The target was the uncharacterized protein aq_1176 from Aquifex aeolicus.

Target sequence: MATKAIPKEQWEKYFDNLSKNLPAVEVQLEVVDKEIGDQVEVEYSPLLGLSYDPKDDVFEIQFRETHDHLIYHPKEIYVEEEDGKITTIEVVDKEGTRYILRIKPAIPLPE

Starting antibody Fv, numbered sequentially along each chain: VH: QVQLVQSGAEVKKPGASVKVSCKGSGYVFTSHPMHWVRQAPGQRLEWIGEIDPHDGSTKYNQKFKGRVTLTVDISASTAYMELSSLRSEDTAVYYCAREKDIVFLTALLIWGQGTLVTVSS VL: DVVMTQSPLSLPVTPGEPASISCRSSQSLEAYGDFYDLNWYLQKPGQSPQLLIYGASRRLSGVPDRFSGSGSGTDFTLKISRVEAEDVGVYYCMQTLQYPYTFGQGTKVEIK

The predicted pose of the binder on its target:
Amino acid sequence: MATKAIPKEQWEKYFDNLSKNLPAVEVQLEVVDKEIGDQVEVEYSPLLGLSYDPKDDVFEIQFRETHDHLIYHPKEIYVEEEDGKITTIEVVDKEGTRYILRIKPAIPLPE
Amino acid sequence: QVQLVQSGAEVKKPGASVKVSCKGSGYVFTSHPMHWVRQAPGQRLEWIGEIDPHDGSTKYNQKFKGRVTLTVDISASTAYMELSSLRSEDTAVYYCAREKDIVFLTALLIWGQGTLVTVSS
Amino acid sequence: DVVMTQSPLSLPVTPGEPASISCRSSQSLEAYGDFYDLNWYLQKPGQSPQLLIYGASRRLSGVPDRFSGSGSGTDFTLKISRVEAEDVGVYYCMQTLQYPYTFGQGTKVEIK
């Protein structure tokens, strides 16, 4: 098991590649926030995609075709790997809120 | 630490305009929409509209269409609500409230102290 | 517009006794299966509203556990298991499913 920080200059390509080959998976989203506390906000639900838009400085989590969550001004992104596959993605925004995506089953690393 | 501080009370005559300011601090201003809510004496809370400081986009309660304008000054971390063509029934406390987007759920988490606007002849 | 209806509008309580406030919407507040865009606020005398419950049942950090929210569809309830003197004020439900966002009439809770 290894946790890696993804350099910000790589985010757009990393998540585009990850989403391009994304298998059928579900994600749990836990949010750790100074204002609302530690909450599991989404129980395991289908994940359609992850992306970073450098123009708007926004990380997007797409759960359904018409429903997504936008994380503005992400500061750090960590990926937890087990057996060469991704099990967890953590996004920390500029305000220190932690968005913890737990992925089932684990997914391949992007090319 | 997160605060919304509004401008002071105002007394206006019918037909005038008022512009209420709301300065945010302790958070990233462009990451959270700002809402405006009013409360006339003895009445329920009433949503006026919202502005997203990220792109300046607005949503208005159609009850106020044509009379309300929401703006932001990003460099000052300040939101503004301007209400024109004031009537006596616009007498109310006006609140700014910062949205917290809680993954598919929206709540107004941080509220300003309120600004009393009195419209009288 | 989605009409939000609260009952009772006035709720005198004896300290230490439970309180229950009903909120009903004119249409379902379900967004994603079990996600409900229903919030509860308390406005203490002379103060701004403060958020207590979001998503019908999710208690904001720092809100005492004597407060609980429940409900689904169009019917929602806020309960206070044992009312304390600091709980006096007006309680509002609010829907955030569709524009314009709307509030209930308020329920005034006061010590008897």

All structures and binding outcomes here were computed predictions, with no experiment behind them.

The first candidate was heavy V28->T, and as a result predicted affinity was neither gained nor lost. In CDR-H1, valine had rested against target K94 and E95. Threonine gave up K94 but kept the packing and backbone hydrogen bond with E95, suggesting that the K94 contact mattered little. The starting Fv remained the working design.

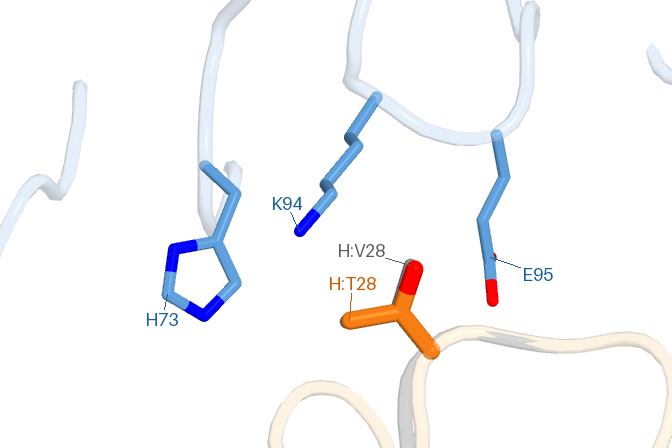
Heavy V28->T, with the old side chain in gray, the new one in orange, and target H73, K94 and E95 in blue. Here and below, any dashes link polar atoms that lie close in one sampled model; the text follows the consensus of the predictions, so the two can differ.

Relative to the working design, light Y32->Q + R58->H made an equivalent predicted binder. Glutamine in CDR-L1 still held target R64 but let go of H67. Histidine in CDR-L2 lost the arginine's salt bridge and hydrogen bond to target E41. New heavy-chain contacts with target Y72 and D56 may have compensated. Neither edit was kept.

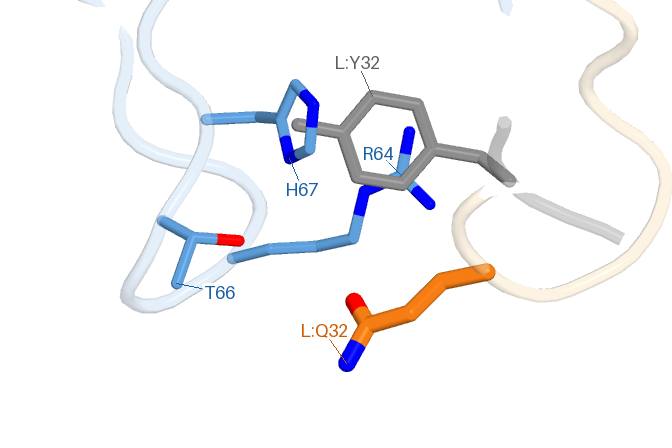
Light Y32->Q beside target R64, T66 and H67.

With heavy R98->H + F104->H, the modelled interface was likely worse than the working design's. Both sat in CDR-H3. The first edit removed a salt bridge to target E35; the second stayed near target H67 and D68 but abandoned the hydrophobic V42 and F63. Either loss could have been responsible, and the pair was dropped.

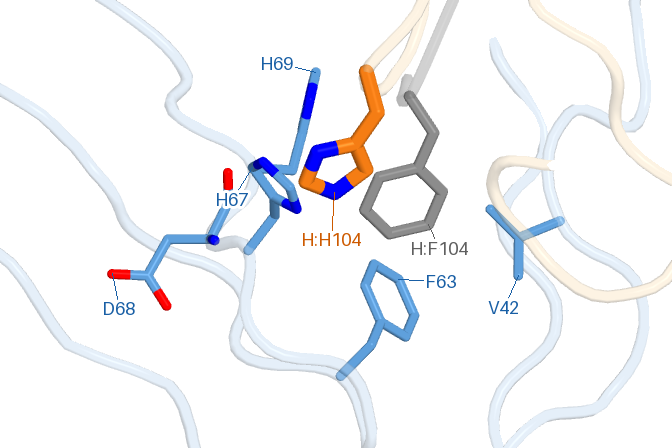
Heavy F104->H among target V42, F63, H67, D68 and H69.

Grafting heavy V103->D onto the working design loosened its predicted grip. This CDR-H3 valine had nestled among target L29, E41, V42 and H69. Aspartate packed only against H69 and brought a negative charge close to E41, while heavy K100 lost its salt bridges to target D33 and E35. Repulsion and lost hydrophobic contact probably both contributed, and valine stayed.

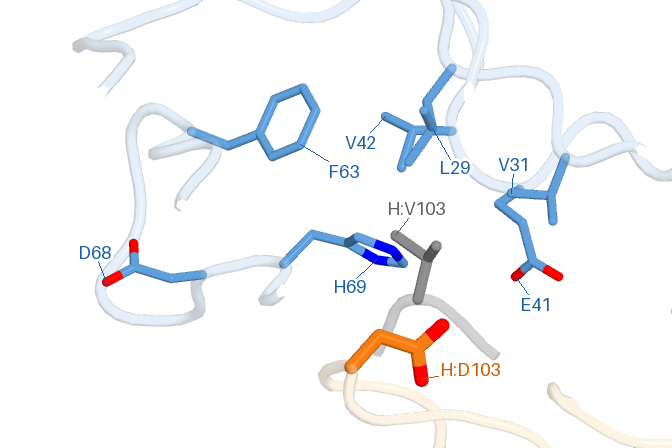
Heavy V103->D among target L29, E41, V42 and H69.

Light L60->F was expected to leave the complex as stable as before. The CDR-L2 leucine had leaned on target I36, and the larger ring reached E35 as well. Heavy I102 and V103, however, slipped off target E41 and V42 respectively, perhaps cancelling any benefit. Leucine was retained.

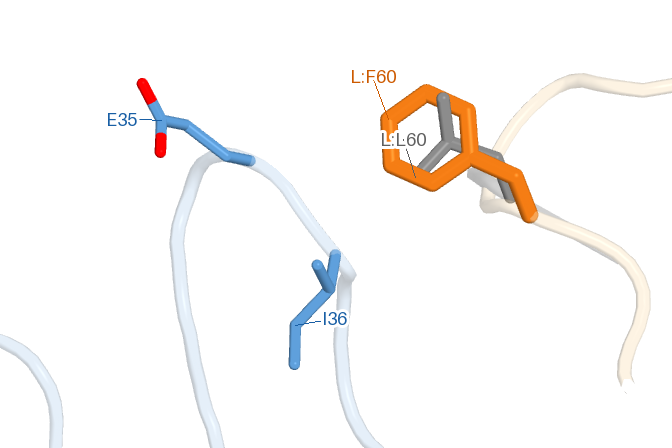
Light L60->F next to target E35 and I36.

As a result of heavy D52->F, predicted affinity rose. The CDR-H2 aspartate had made no lasting contact with the target, whereas phenylalanine lay against target Y72. An aromatic ring plausibly suited that tyrosine, covering its surface without the cost of stripping water from a charge. This candidate became the working design.

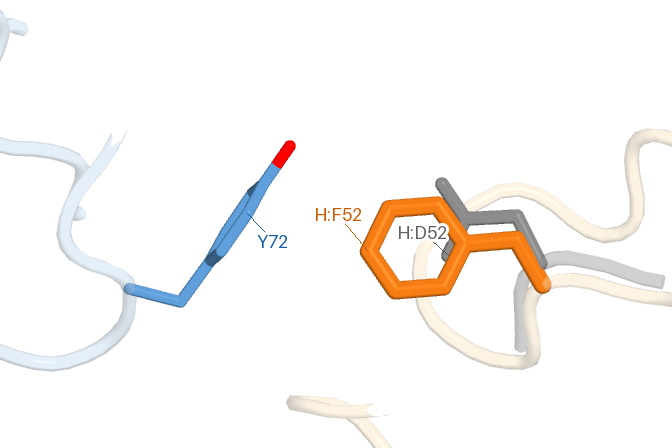
Heavy D52->F beside target Y72.

Compared with that design, light G33->L gave an equally good binder in the prediction. The CDR-L1 glycine had only grazed target R64, and leucine found no consistent partner. Light A31 gained a backbone hydrogen bond to target H67, while light S61 left target I36. The edit was set aside.

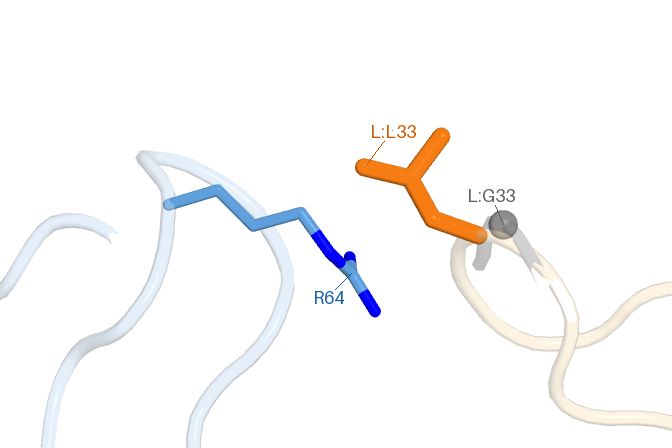
Light G33->L near target R64.

For heavy I110->N, the computed interface was likely a little better. Isoleucine and asparagine alike only brushed target E35 from the end of CDR-H3, so the contacts did not explain the slight gain. The edit joined heavy F52 in the working design.

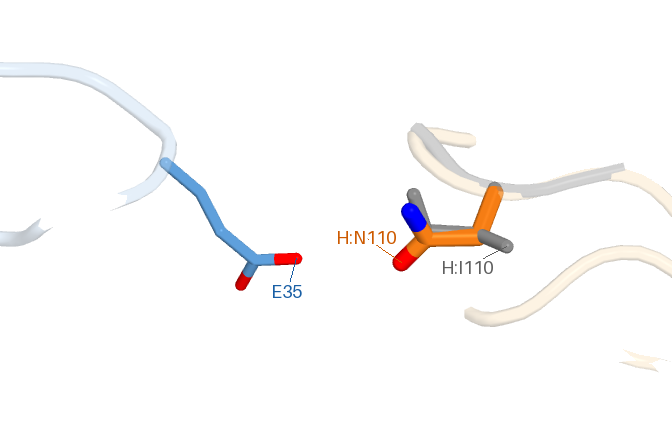
Heavy I110->N near target E35.

Introducing heavy V103->I weakened the working design's modelled hold on the target. Isoleucine kept valine's contacts with target L29, E41 and H69 and added V42, but neighbouring heavy F104 lost target V42 and D68 and picked up T66. The extra carbon may have crowded a site that valine already filled. The edit was rejected.

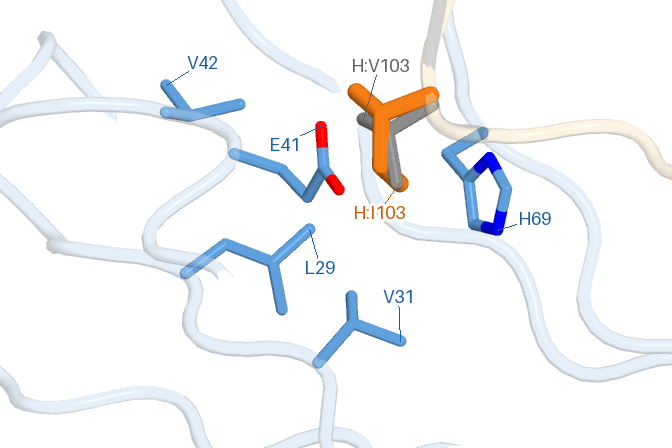
Heavy V103->I among target L29, V31, E41, V42 and H69.

Heavy T106->R + light G33->L was expected neither to strengthen nor to weaken the complex. In CDR-H3, arginine engaged the target no more than threonine had, so its charge found no partner there. The leucine merely skimmed target R64, which glycine had not reliably reached. Neither was carried forward.

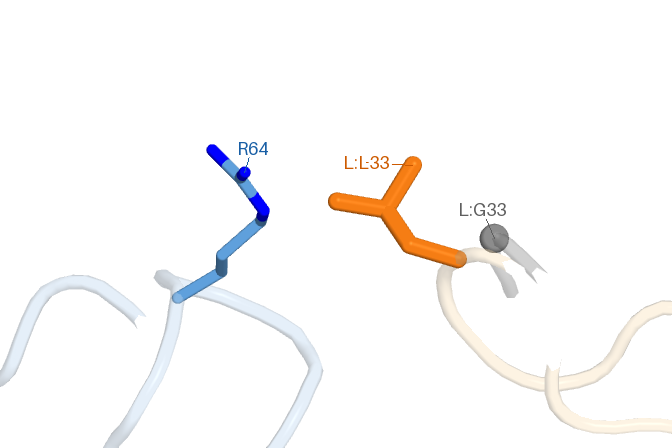
Light G33->L, one of the paired edits, with target R64.

Heavy A107->I resulted in no gain or loss of predicted affinity. This CDR-H3 alanine had stood clear of the target, and isoleucine only just reached target I36, apparently too glancing a contact to bury much hydrophobic surface. The working design kept alanine.

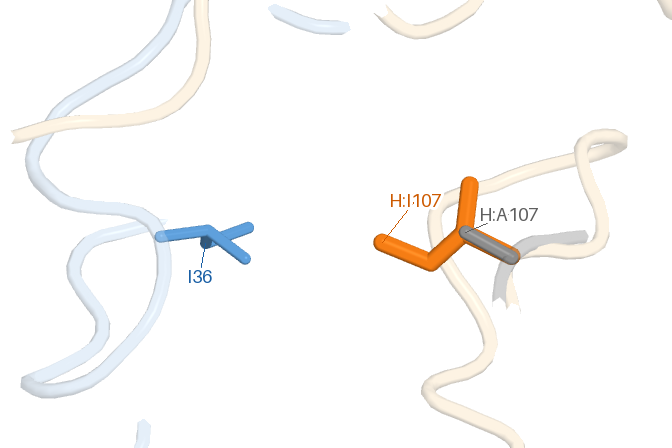
Heavy A107->I near target I36.

Tried alone on the working design, which now carried heavy N110, light G33->L again made an equivalent predicted binder. This time leucine did settle against target R64, where glycine had offered nothing, while heavy I102 lost contact with target E41. Packing at this spot seemed to add little, and glycine stayed.

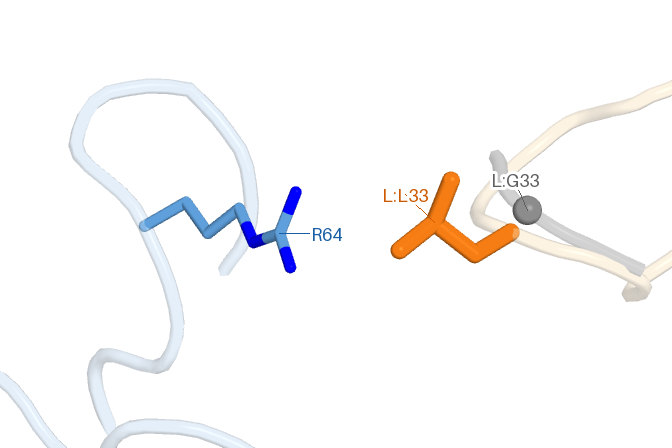
Light G33->L alongside target R64.

With light F35->K + R58->S, the modelled interface was likely better than the working design's. Phenylalanine in CDR-L1 had by then been only marginally in touch with target E41 and V42. Lysine formed a salt bridge with E41 and a hydrogen bond to its backbone, the same interactions light R58 had supplied, while serine sat out of contact. The positive charge had in effect moved between loops, perhaps to a better angle of approach, though neither edit was tested alone. Both entered the working design.

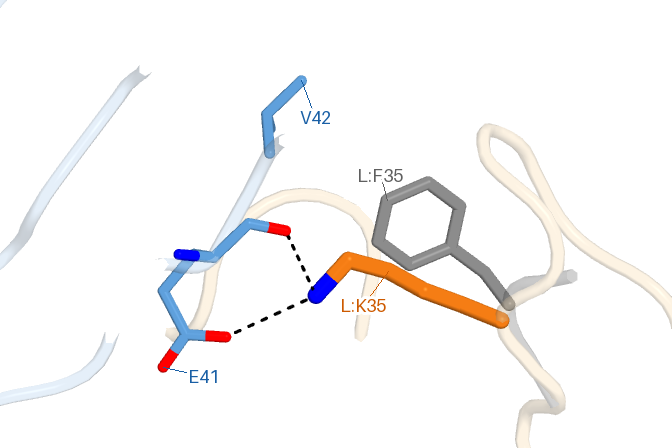
Light F35->K beside target E41 and V42.

Grafting heavy V103->I onto this updated design loosened its predicted grip. Isoleucine traded valine's contact with target V42 for V31, light K35 lost its hydrogen bond to the target E41 backbone, and light Y32 came off target R64. As before, heavy F104 and light Y32 picked up target T66, suggesting that the added bulk displaced the surrounding loops. Valine was kept.

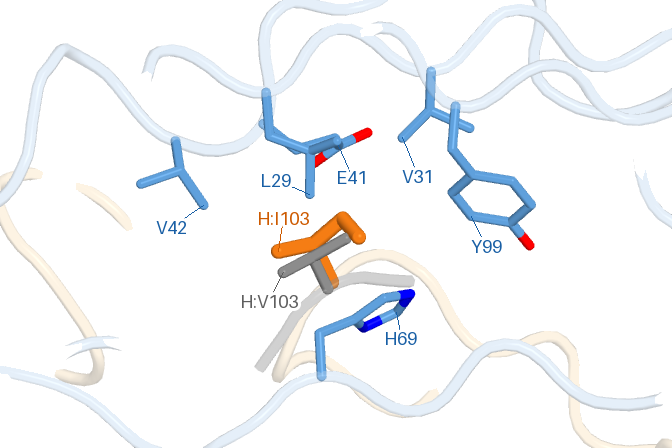
Heavy V103->I with target L29, V31, E41, V42, H69 and Y99.

Heavy S31->M was expected to leave the strength of the complex unchanged. The CDR-H1 serine had hovered at the edge of target Y72, H73 and E95. Methionine lay against target H73, D93 and E95, but heavy T30 lost its hydrogen bond to H73 and heavy H54 left target D56. It looked like an even exchange, and the edit was not adopted.

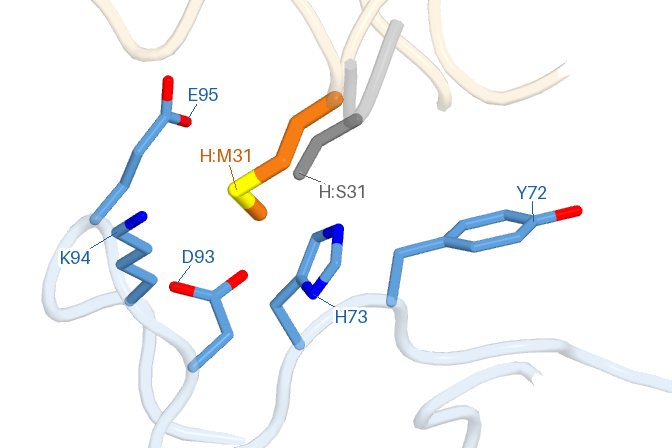
Heavy S31->M among target Y72, H73, D93, K94 and E95.

The best design overall carried heavy D52->F + I110->N and light F35->K + R58->S. It was predicted to bind far better than the starting Fv, with a confidently modelled interface.

Final sequence: VH: QVQLVQSGAEVKKPGASVKVSCKGSGYVFTSHPMHWVRQAPGQRLEWIGEIFPHDGSTKYNQKFKGRVTLTVDISASTAYMELSSLRSEDTAVYYCAREKDIVFLTALLNWGQGTLVTVSS VL: DVVMTQSPLSLPVTPGEPASISCRSSQSLEAYGDKYDLNWYLQKPGQSPQLLIYGASSRLSGVPDRFSGSGSGTDFTLKISRVEAEDVGVYYCMQTLQYPYTFGQGTKVEIK

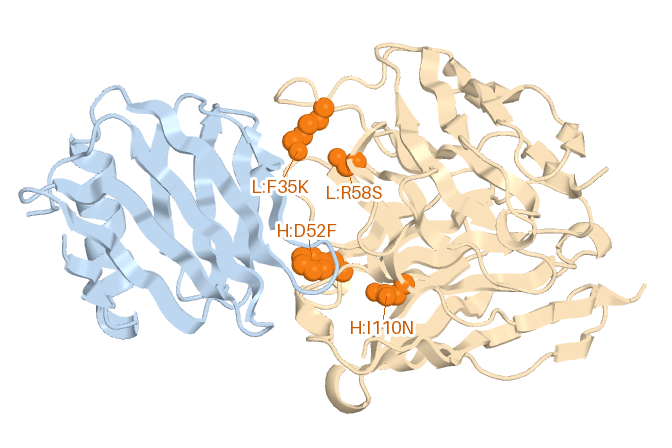
The whole final complex, with the target in pale blue, the binder in pale orange and the side chains that differ from the start as orange spheres.

Taken together, the predictions favored a closely fitted hydrophobic centre in CDR-H3, with heavy V103 against target L29, E41, V42 and H69, and heavy F104 against target V42, F63, H67 and D68. Around it, they favored positive side chains facing the target's acids: heavy R98 at E35, heavy K100 at D33 and E35, and light K35, together with a serine at light 58, for E41. Target Y72 was better served by an aromatic ring than by an acid at heavy 52, and asparagine was slightly preferred at heavy 110 for no evident structural reason. Heavy V28, T30 and H32 lined target H73, K94 and E95, while light Y32 lay against target R64 and light L60 against target I36.

The predictions argued against a negative charge or even slightly more bulk at heavy 103, and against replacing heavy R98 and F104 together with histidines. Larger side chains at heavy 31 and 107 or light 33 and 60 were tolerated but brought no predicted benefit, even when they touched more of the target.